# Fitting a minibinder to the helices of a DUF5133 protein

A cysteine sits among alanines and leucines on a helix of this target, a DUF5133 domain-containing protein from Streptomyces, with charged side chains around the patch. A 64-residue minibinder lays two helices across it.

Target sequence: MVTPLPHVLRALLARHAEACARRLEGDTTASRRALDDAGYTLCVTTGTRSVEEALARADVLLAAARGRHSEGPSPALTSPAAGGGRPAGCPGAGRP

Starting binder: MSPEEAKRLRRILIRALRILLRAAKSGDGDPELLRQAVETVARAAKHFPEEVAENPELRRALAQ

Predicted structure:
Amino acid sequence: MVTPLPHVLRALLARHAEACARRLEGDTTASRRALDDAGYTLCVTTGTRSVEEALARADVLLAAARGRHSEGPSPALTSPAAGGGRPAGCPGAGRP
Amino acid sequence: MSPEEAKRLRRILIRALRILLRAAKSGDGDPELLRQAVETVARAAKHFPEEVAENPELRRALAQ
């Protein structure tokens, strides 16, 4: 359950997109290696077996990061932030 | 590369760019990454302009 940092994911996506564009522009050893390396790194970082799966996971993770900004950081550590108050032994209480 | 591989790569590229542009526009992106993403959209438009034109997010990025 390792979640990569959003800024790392964005940088890896940008590197991968650039490598895709360069590969489509020119079929060279260098463009092939750059694409393979960027795709591999994206897969490892997202814990997936294909670039398509890596993109799907990255999309979900980055959307979740955006959702945290709209709600604001809560000291409730997010679990009580979603509930309607839960004082029974929970460290974070008092939420809508 | 084969026509099927090229088609798959174009699809992957478009999807990656859409994800990047959404992240950059939400305000938690890096301005340099946004500039790089827009530059990459421009390169994609040179190779497959019809597919780029069909994606409103990519078209808007080129208009910036």
């Amino acid at each position: 359950m390792v979640t990569p940092l959003p800024h790392v994911l964005r940088a890896l996506l940008a590197r991968h997109a650039e490598a895709c564009a360069r590969r489509l522009e020119g079929d060279t050893t260098a463009s092939r290696r750059a694409l393979d390396d960027a795709g591999y790194t994206l897969c490892v970082t997202t814990g997936t077996r294909s670039v398509e799966e890596a993109l799907a996971r990255a999309d979900v993770l980055l959307a979740a990061a955006r959702g945290r900004h709209s709600e604001g950081p809560s000291p409730a550590l997010t679990s009580p932030a979603a509930g309607g108050g839960r004082p029974a032994g929970c460290p974070g209480a008092g939420r809508p | 590369m084969s026509p099927e591989e090229a088609k798959r790569l174009r699809r992957i590229l478009i999807r990656a760019l859409r994800i990047l542009l959404r992240a950059a526009k939400s305000g938690d992106g890096d301005p340099e990454l946004l500039r790089q993403a827009v530059e990459t959209v421009a390169r994609a438009a040179k190779h497959f302009p019809e597919e780029v034109a069909e994606n409103p997010e990519l078209r808007r990025a080129l208009a910036q």

All structures here are computed, and every effect on binding comes from calculation rather than experiment. Each candidate is compared with the parent, the best design up to that point. Changes always refer to the binder.

## p.Thr40Leu

Q: Thr40, on the binder's second helix, rests against target Ala17. What does leucine do there?

A: The modelled interface improves, and this candidate becomes the parent. Leu40 keeps target Ala17 and also reaches Glu18, though the first helix loses some packing. A longer, nonpolar side chain probably covers the small alanine better.

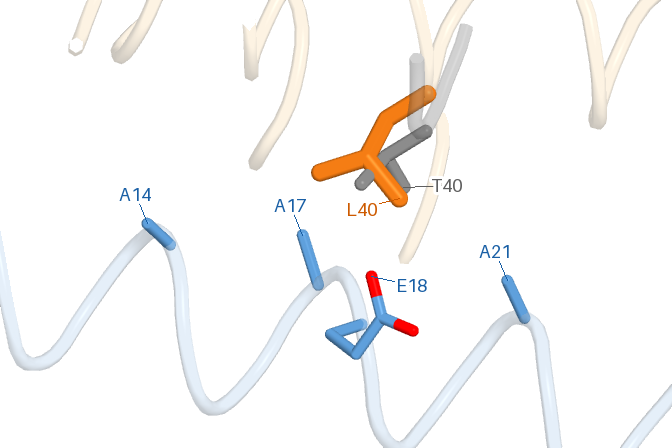
p.Thr40Leu beside target Ala17 and Glu18, with the old side chain gray, the new one orange and target residues blue. The close-ups each come from a single predicted structure, whose polar contacts are dashed; some don't hold up in repeat predictions, and the text doesn't count them.

## p.Arg8Gln, p.Leu13Ala and p.Ser26Lys

Q: Binder Arg8 forms a salt bridge with target Glu52, binder Leu13 covers target Ala17, Cys20 and Ala21, and loop residue Ser26 hydrogen-bonds to target Arg66. How does replacing them together fare?

A: It ranks far worse. Gln8 only grazes target Glu52, which binder Arg11 picks up. Ala13 retains just target Cys20, and Lys26 meets target Arg66 without the hydrogen bond. Lost packing and charge repulsion are both plausible causes.

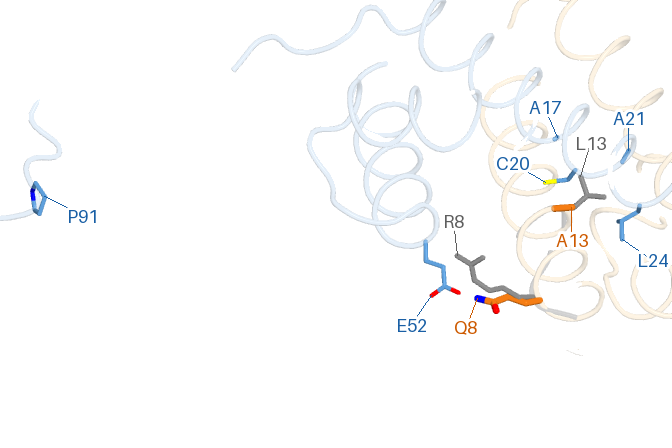
p.Leu13Ala and p.Arg8Gln with target Ala17, Cys20, Ala21 and Glu52.

## p.Leu9Ala, p.Arg15Leu and p.Leu20Asp

Q: On the first helix, Leu9 contacts target Arg23, Leu24 and Leu35; Arg15 contacts target Leu55 and Ala56; and Leu20 contacts target Leu13 and Ala14. What follows from changing all three?

A: The calculation disfavors the combination. Ala9 scarcely reaches target Leu24, Leu15 keeps only target Leu55, and Asp20 leaves target Leu13 while hydrogen-bonding to the Ala14 backbone. Thinner hydrophobic coverage may be responsible, but no single change can be blamed.

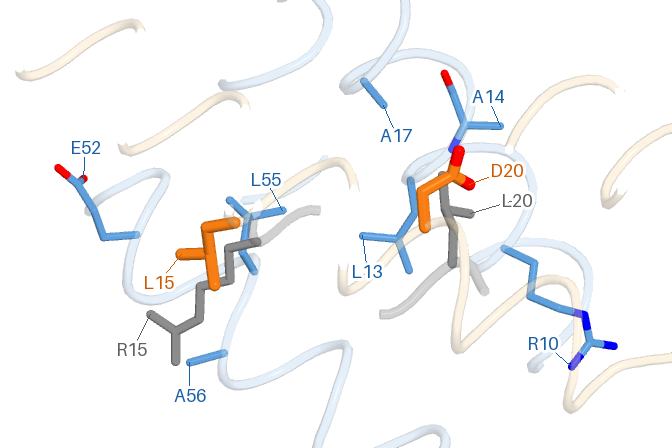
p.Leu20Asp and p.Arg15Leu with target Leu13, Ala14, Leu55 and Ala56.

## p.Met1Glu

Q: The binder's first residue, Met1, lies against target Arg23 and Leu24 and makes a backbone hydrogen bond to Asp27. What happens with glutamate?

A: The modelled interface deteriorates sharply. The pose shifts, and Glu1 instead touches target His7 and pairs with target Arg10, while binder His47 loses target Glu25. The new salt bridge apparently cannot make up for the displacement.

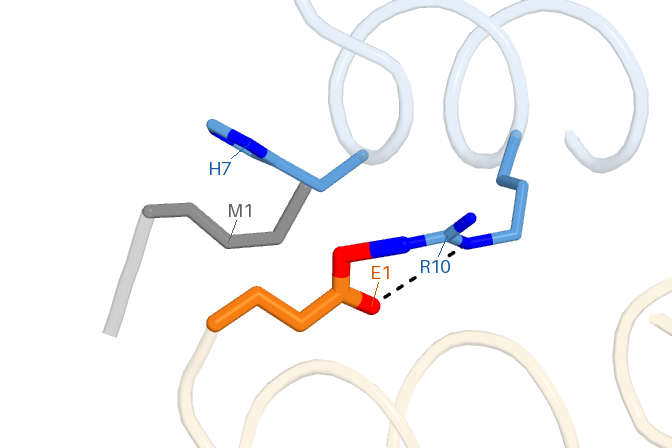
p.Met1Glu near target His7 and Arg10, with the parent overlaid on the candidate's pose.

## p.Ile12Tyr, p.Leu20Ile and p.Leu33Trp

Q: Binder Ile12 touches target Val51, Leu20 touches target Leu13 and Ala14, and Leu33 on the second helix touches target Arg10. How do two aromatics and an isoleucine compare?

A: They are predicted to impair binding greatly. Yet Tyr12 adds target His16, Glu52 and Leu55, hydrogen-bonding to the glutamate, and Ile20 and Trp33 keep the old partners. The contacts do not explain the loss.

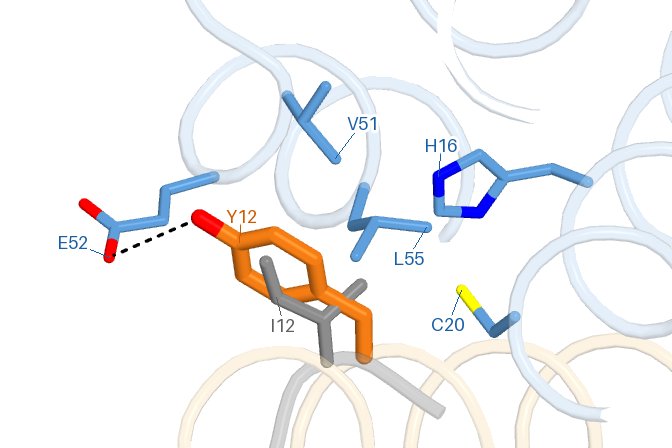
p.Ile12Tyr among target His16, Val51, Glu52 and Leu55.

## p.Leu17Gln

Q: Leu17, on the first helix, only brushes target Ala17. What is the effect of glutamine?

A: This candidate ranks far worse, and the calculation cannot place it on the target with confidence. Leucine may support the binder's own helix packing, a job that suits a polar amide poorly.

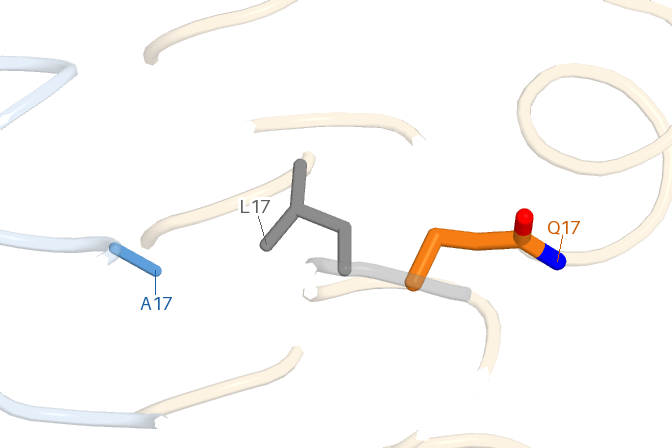
p.Leu17Gln near target Ala17, with the candidate overlaid on the parent's pose.

## p.Asp28His

Q: Asp28, in the loop between the binder's helices, has no lasting target contact in the parent. Does histidine make a difference?

A: Yes, it is strongly disfavored by the calculation. His28 finds no consistent partner either, so direct contacts offer no explanation.

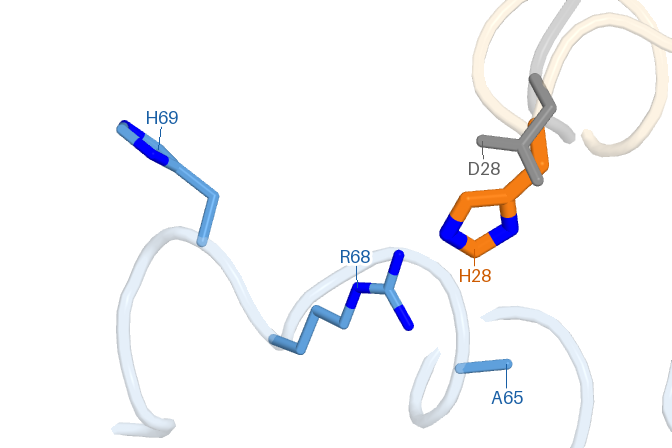
p.Asp28His with target Ala65, Arg68 and His69.

## p.Asp28Asn

Q: Asparagine keeps the shape of the same unpartnered Asp28 but removes its charge. What is the result?

A: Predicted binding suffers badly. The binder takes a different pose, with Asn28 still lacking a steady partner. Since similar shape is not enough, the charge may matter, perhaps to the loop's conformation.

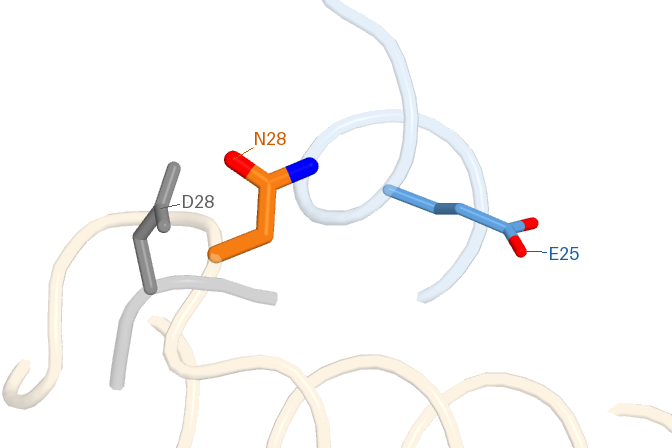
p.Asp28Asn and target Glu25, with the parent overlaid on the candidate's pose.

## p.Ser26Asp

Q: Ser26 touches target Arg66 and hydrogen-bonds to it. How does aspartate compare?

A: It is predicted to improve binding and is carried forward alongside Leu40. Asp26 keeps the contact and forms a salt bridge with target Arg66. Charge complementarity is the likely reason, consistent with the poor showing of the candidate containing Lys26.

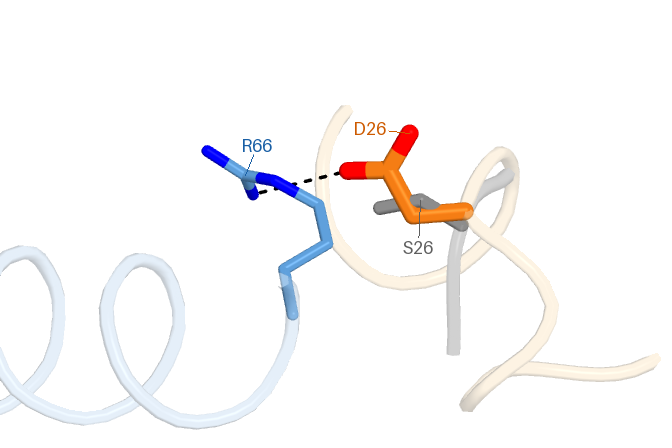
p.Ser26Asp beside target Arg66.

## p.Leu20Glu, p.Gln36Arg and p.Arg43Gln

Q: Leu20 covers target Leu13 and Ala14. On the second helix, Gln36 skims target Ala14, while Arg43 bridges to target Glu18 and Glu25 near the like charge of target Arg22. What does redistributing the charges do?

A: The modelled interface deteriorates greatly. Glu20 keeps leucine's partners and hydrogen-bonds to the target Ala14 backbone, Arg36 pairs with target Glu18, and Gln43 has only a hydrogen bond to target Glu25. Placing an acid on nonpolar surface and giving up Arg43's salt bridges could both contribute.

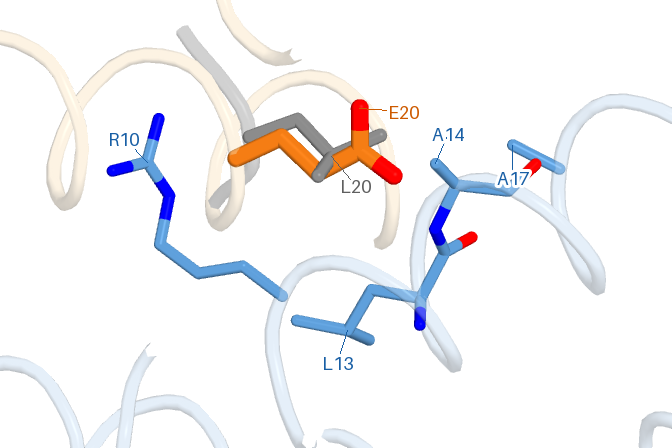
p.Leu20Glu with target Leu13, Ala14 and Ala17.

## p.Leu40Arg

Q: Leu40 lies on target Ala17 and Glu18. How does arginine fare there?

A: It ranks far worse. Arg40 pairs with target Glu18 but leaves Ala17, the pose shifts, and the salt bridges from binder Asp26 to target Arg66 and binder Arg43 to target Glu25 disappear. With leucine ahead of both threonine and arginine, this position seems to prefer nonpolar packing.

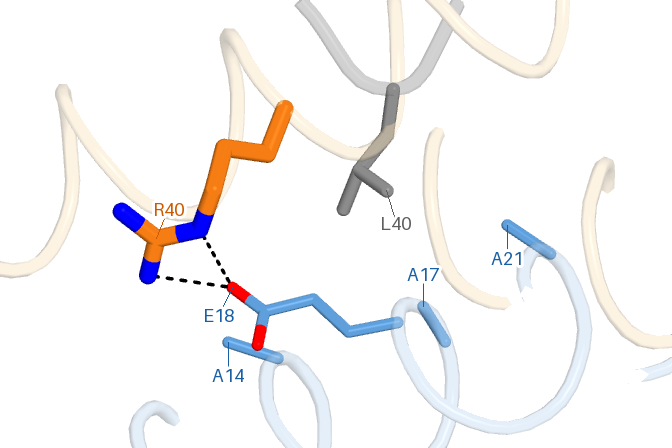
p.Leu40Arg beside target Ala17 and Glu18.

## p.Met1Phe

Q: In the current parent, Met1 touches target Arg23 and hydrogen-bonds through the backbone to target Asp27. What does phenylalanine bring?

A: The calculation disfavors it. Phe1 keeps both interactions and adds packing against target Leu24 and Asp27, so the contacts leave the decline unexplained.

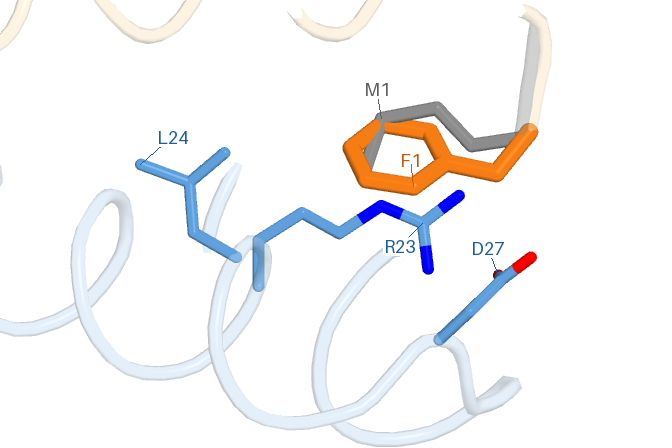
p.Met1Phe with target Arg23, Leu24 and Asp27.

## p.Met1Pro

Q: And if proline replaces Met1, beside target Arg23 and Asp27?

A: Proline is predicted to impair binding. It touches only target Asp27, without the hydrogen bond. Methionine's flexible, uncharged chain may fit this edge better than either ring or glutamate.

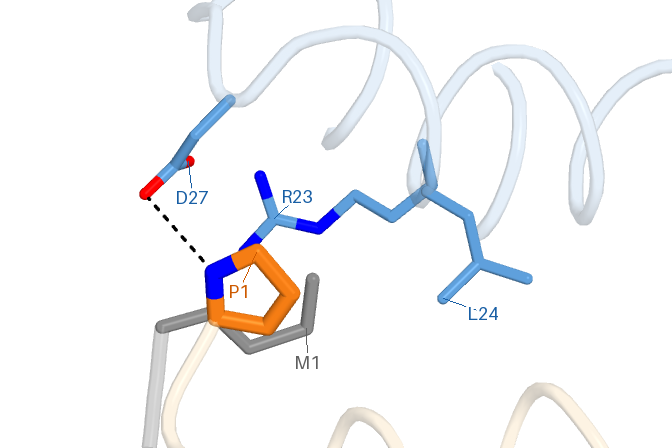
p.Met1Pro with target Arg23, Leu24 and Asp27.

## p.Leu20Ile

Q: Leu20 sits against target Leu13 and Ala14. What does isoleucine do on its own?

A: The ranking is about the same, and the parent stays. Ile20 keeps target Leu13 but loses Ala14, while binder Asp30 gains a salt bridge to target Arg10. This suggests that Tyr12, Trp33 or both caused the earlier decline, although that candidate had a different parent.

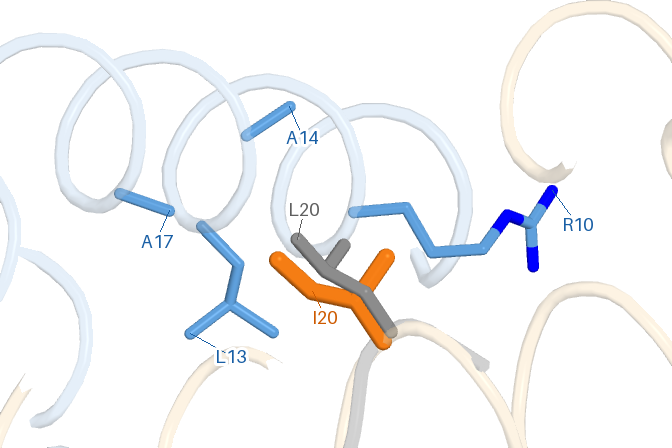
p.Leu20Ile near target Leu13 and Ala14.

## p.Asp28Thr

Q: Asp28 still has no stable target partner. What happens with a small, branched threonine?

A: The candidate ranks far worse. Thr28 just grazes target Leu24 in a shifted pose, and binder Met1, Leu9 and Ile12 lose interactions. All three replacements remove the negative charge, which supports an indirect role for aspartate in positioning the binder.

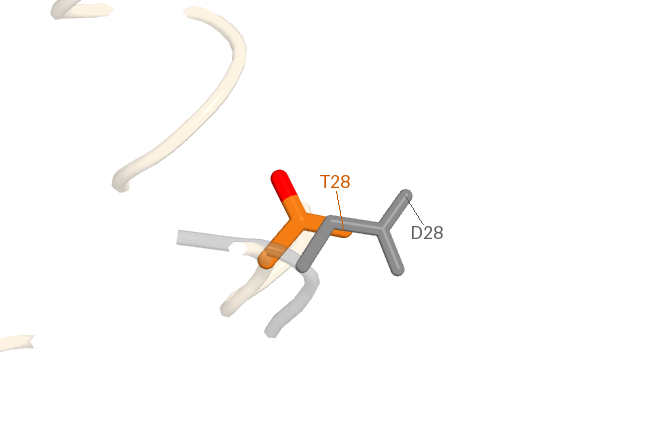
p.Asp28Thr, with the parent overlaid on the candidate's pose and no target residue near enough to draw.

## p.Arg8Met, p.Ala23Gln and p.Arg43Gly

Q: Arg8 pairs with target Glu52, Ala23 on the first helix touches target Arg10, and Arg43 pairs with target Glu18 and Glu25. How does this set of changes perform?

A: The calculation strongly disfavors it. Gln23 hydrogen-bonds to target Arg10 and reaches target Leu62, but Met8 and Gly43 hold no regular contacts. The lost salt bridges are plausible causes, and glycine may also loosen the helix.

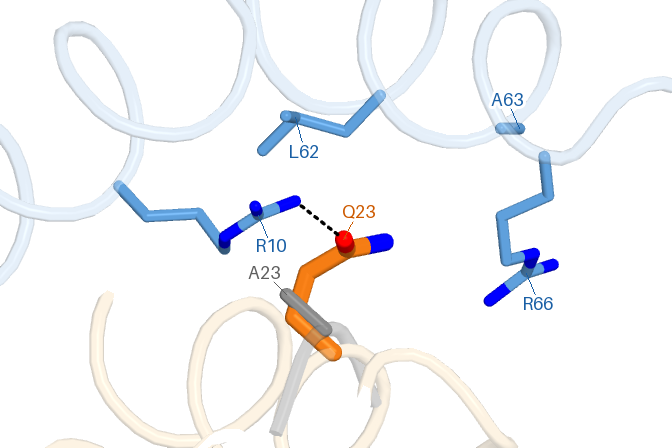
p.Ala23Gln with target Arg10 and Leu62.

## p.Leu9Phe, p.Leu13Phe and p.Ala16Asn

Q: Along the first helix, Leu9 contacts target Cys20, Arg23, Leu24 and Leu35. Binder Leu13 contacts target Ala17 and Cys20, and Ala16 lightly touches target Ala17 and Leu55. What comes of enlarging all three?

A: The modelled interface improves, making this the new parent. Phe9 keeps the same partners, and Phe13 extends to target Ala21 and Leu24. Asn16 rests on target Leu13 and Leu55, hydrogen-bonding to target His16 and the Leu13 backbone. Binder Met1 loses its hydrogen bond. Fuller packing and the new polar bonds may both help, but the credit belongs to the set.

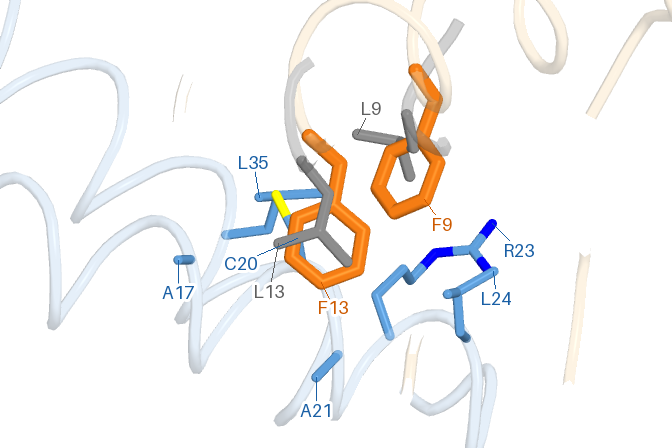
p.Leu9Phe and p.Leu13Phe around target Cys20, Ala21, Leu24 and Leu35.

## p.Phe13Tyr

Q: Phe13 covers target Ala17, Cys20, Ala21 and Leu24. What does adding a hydroxyl do?

A: Predicted binding is essentially unchanged, so phenylalanine stays. Tyr13 has the same partners, suggesting that the ring does the work.

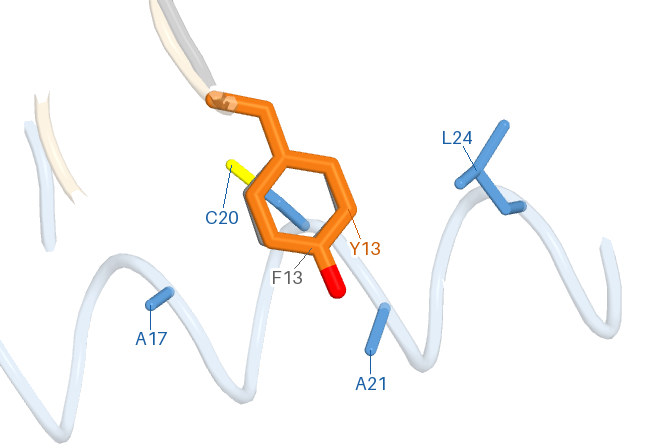
p.Phe13Tyr over target Ala17, Cys20, Ala21 and Leu24.

## What this target wants from a binder

The best design carries p.Leu9Phe, p.Leu13Phe, p.Ala16Asn, p.Ser26Asp and p.Thr40Leu. It ranks far better than the start, and its interface is predicted with confidence.

Final binder: MSPEEAKRFRRIFIRNLRILLRAAKDGDGDPELLRQAVELVARAAKHFPEEVAENPELRRALAQ

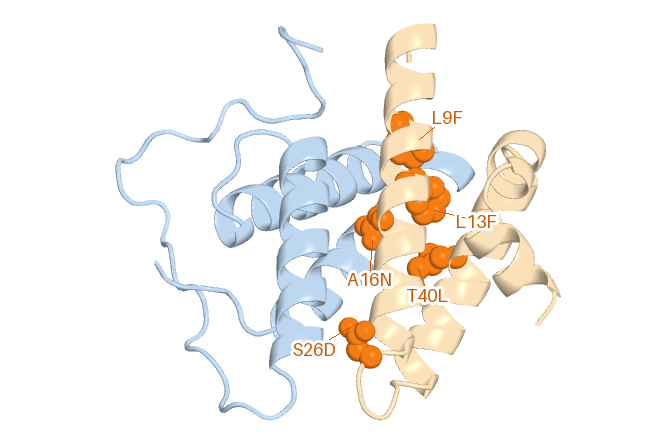
The final complex, with the target pale blue, the binder pale orange and side chains that differ from the start as orange spheres.

The predictions favor a nonpolar center. Binder Phe9 and an aromatic ring at position 13 cover the surface around target Cys20 and Leu24, accompanied by Asn16 bonding to target His16. Leucine at binder position 40 suits target Ala17, and leucine or isoleucine at position 20 suits target Leu13. Binder Ile12, Arg15 and Ile19 gather around target Leu55.

Around that center, the calculations favor complementary charges, most clearly binder Asp26 against target Arg66. The best design also pairs binder Arg43 with target Glu18 and Glu25, and binder Arg22 with target Asp59, though neither arginine is tested alone.

The predictions argue against replacing binder Met1, Leu17 or Asp28, however little they touch the target, and against trading Leu40's packing for a salt bridge. Combinations that shrink position 9 or 13, put an acid at 20, remove Arg8 or Arg43, or add aromatics at 12 and 33 also rank worse, with individual blame unresolved.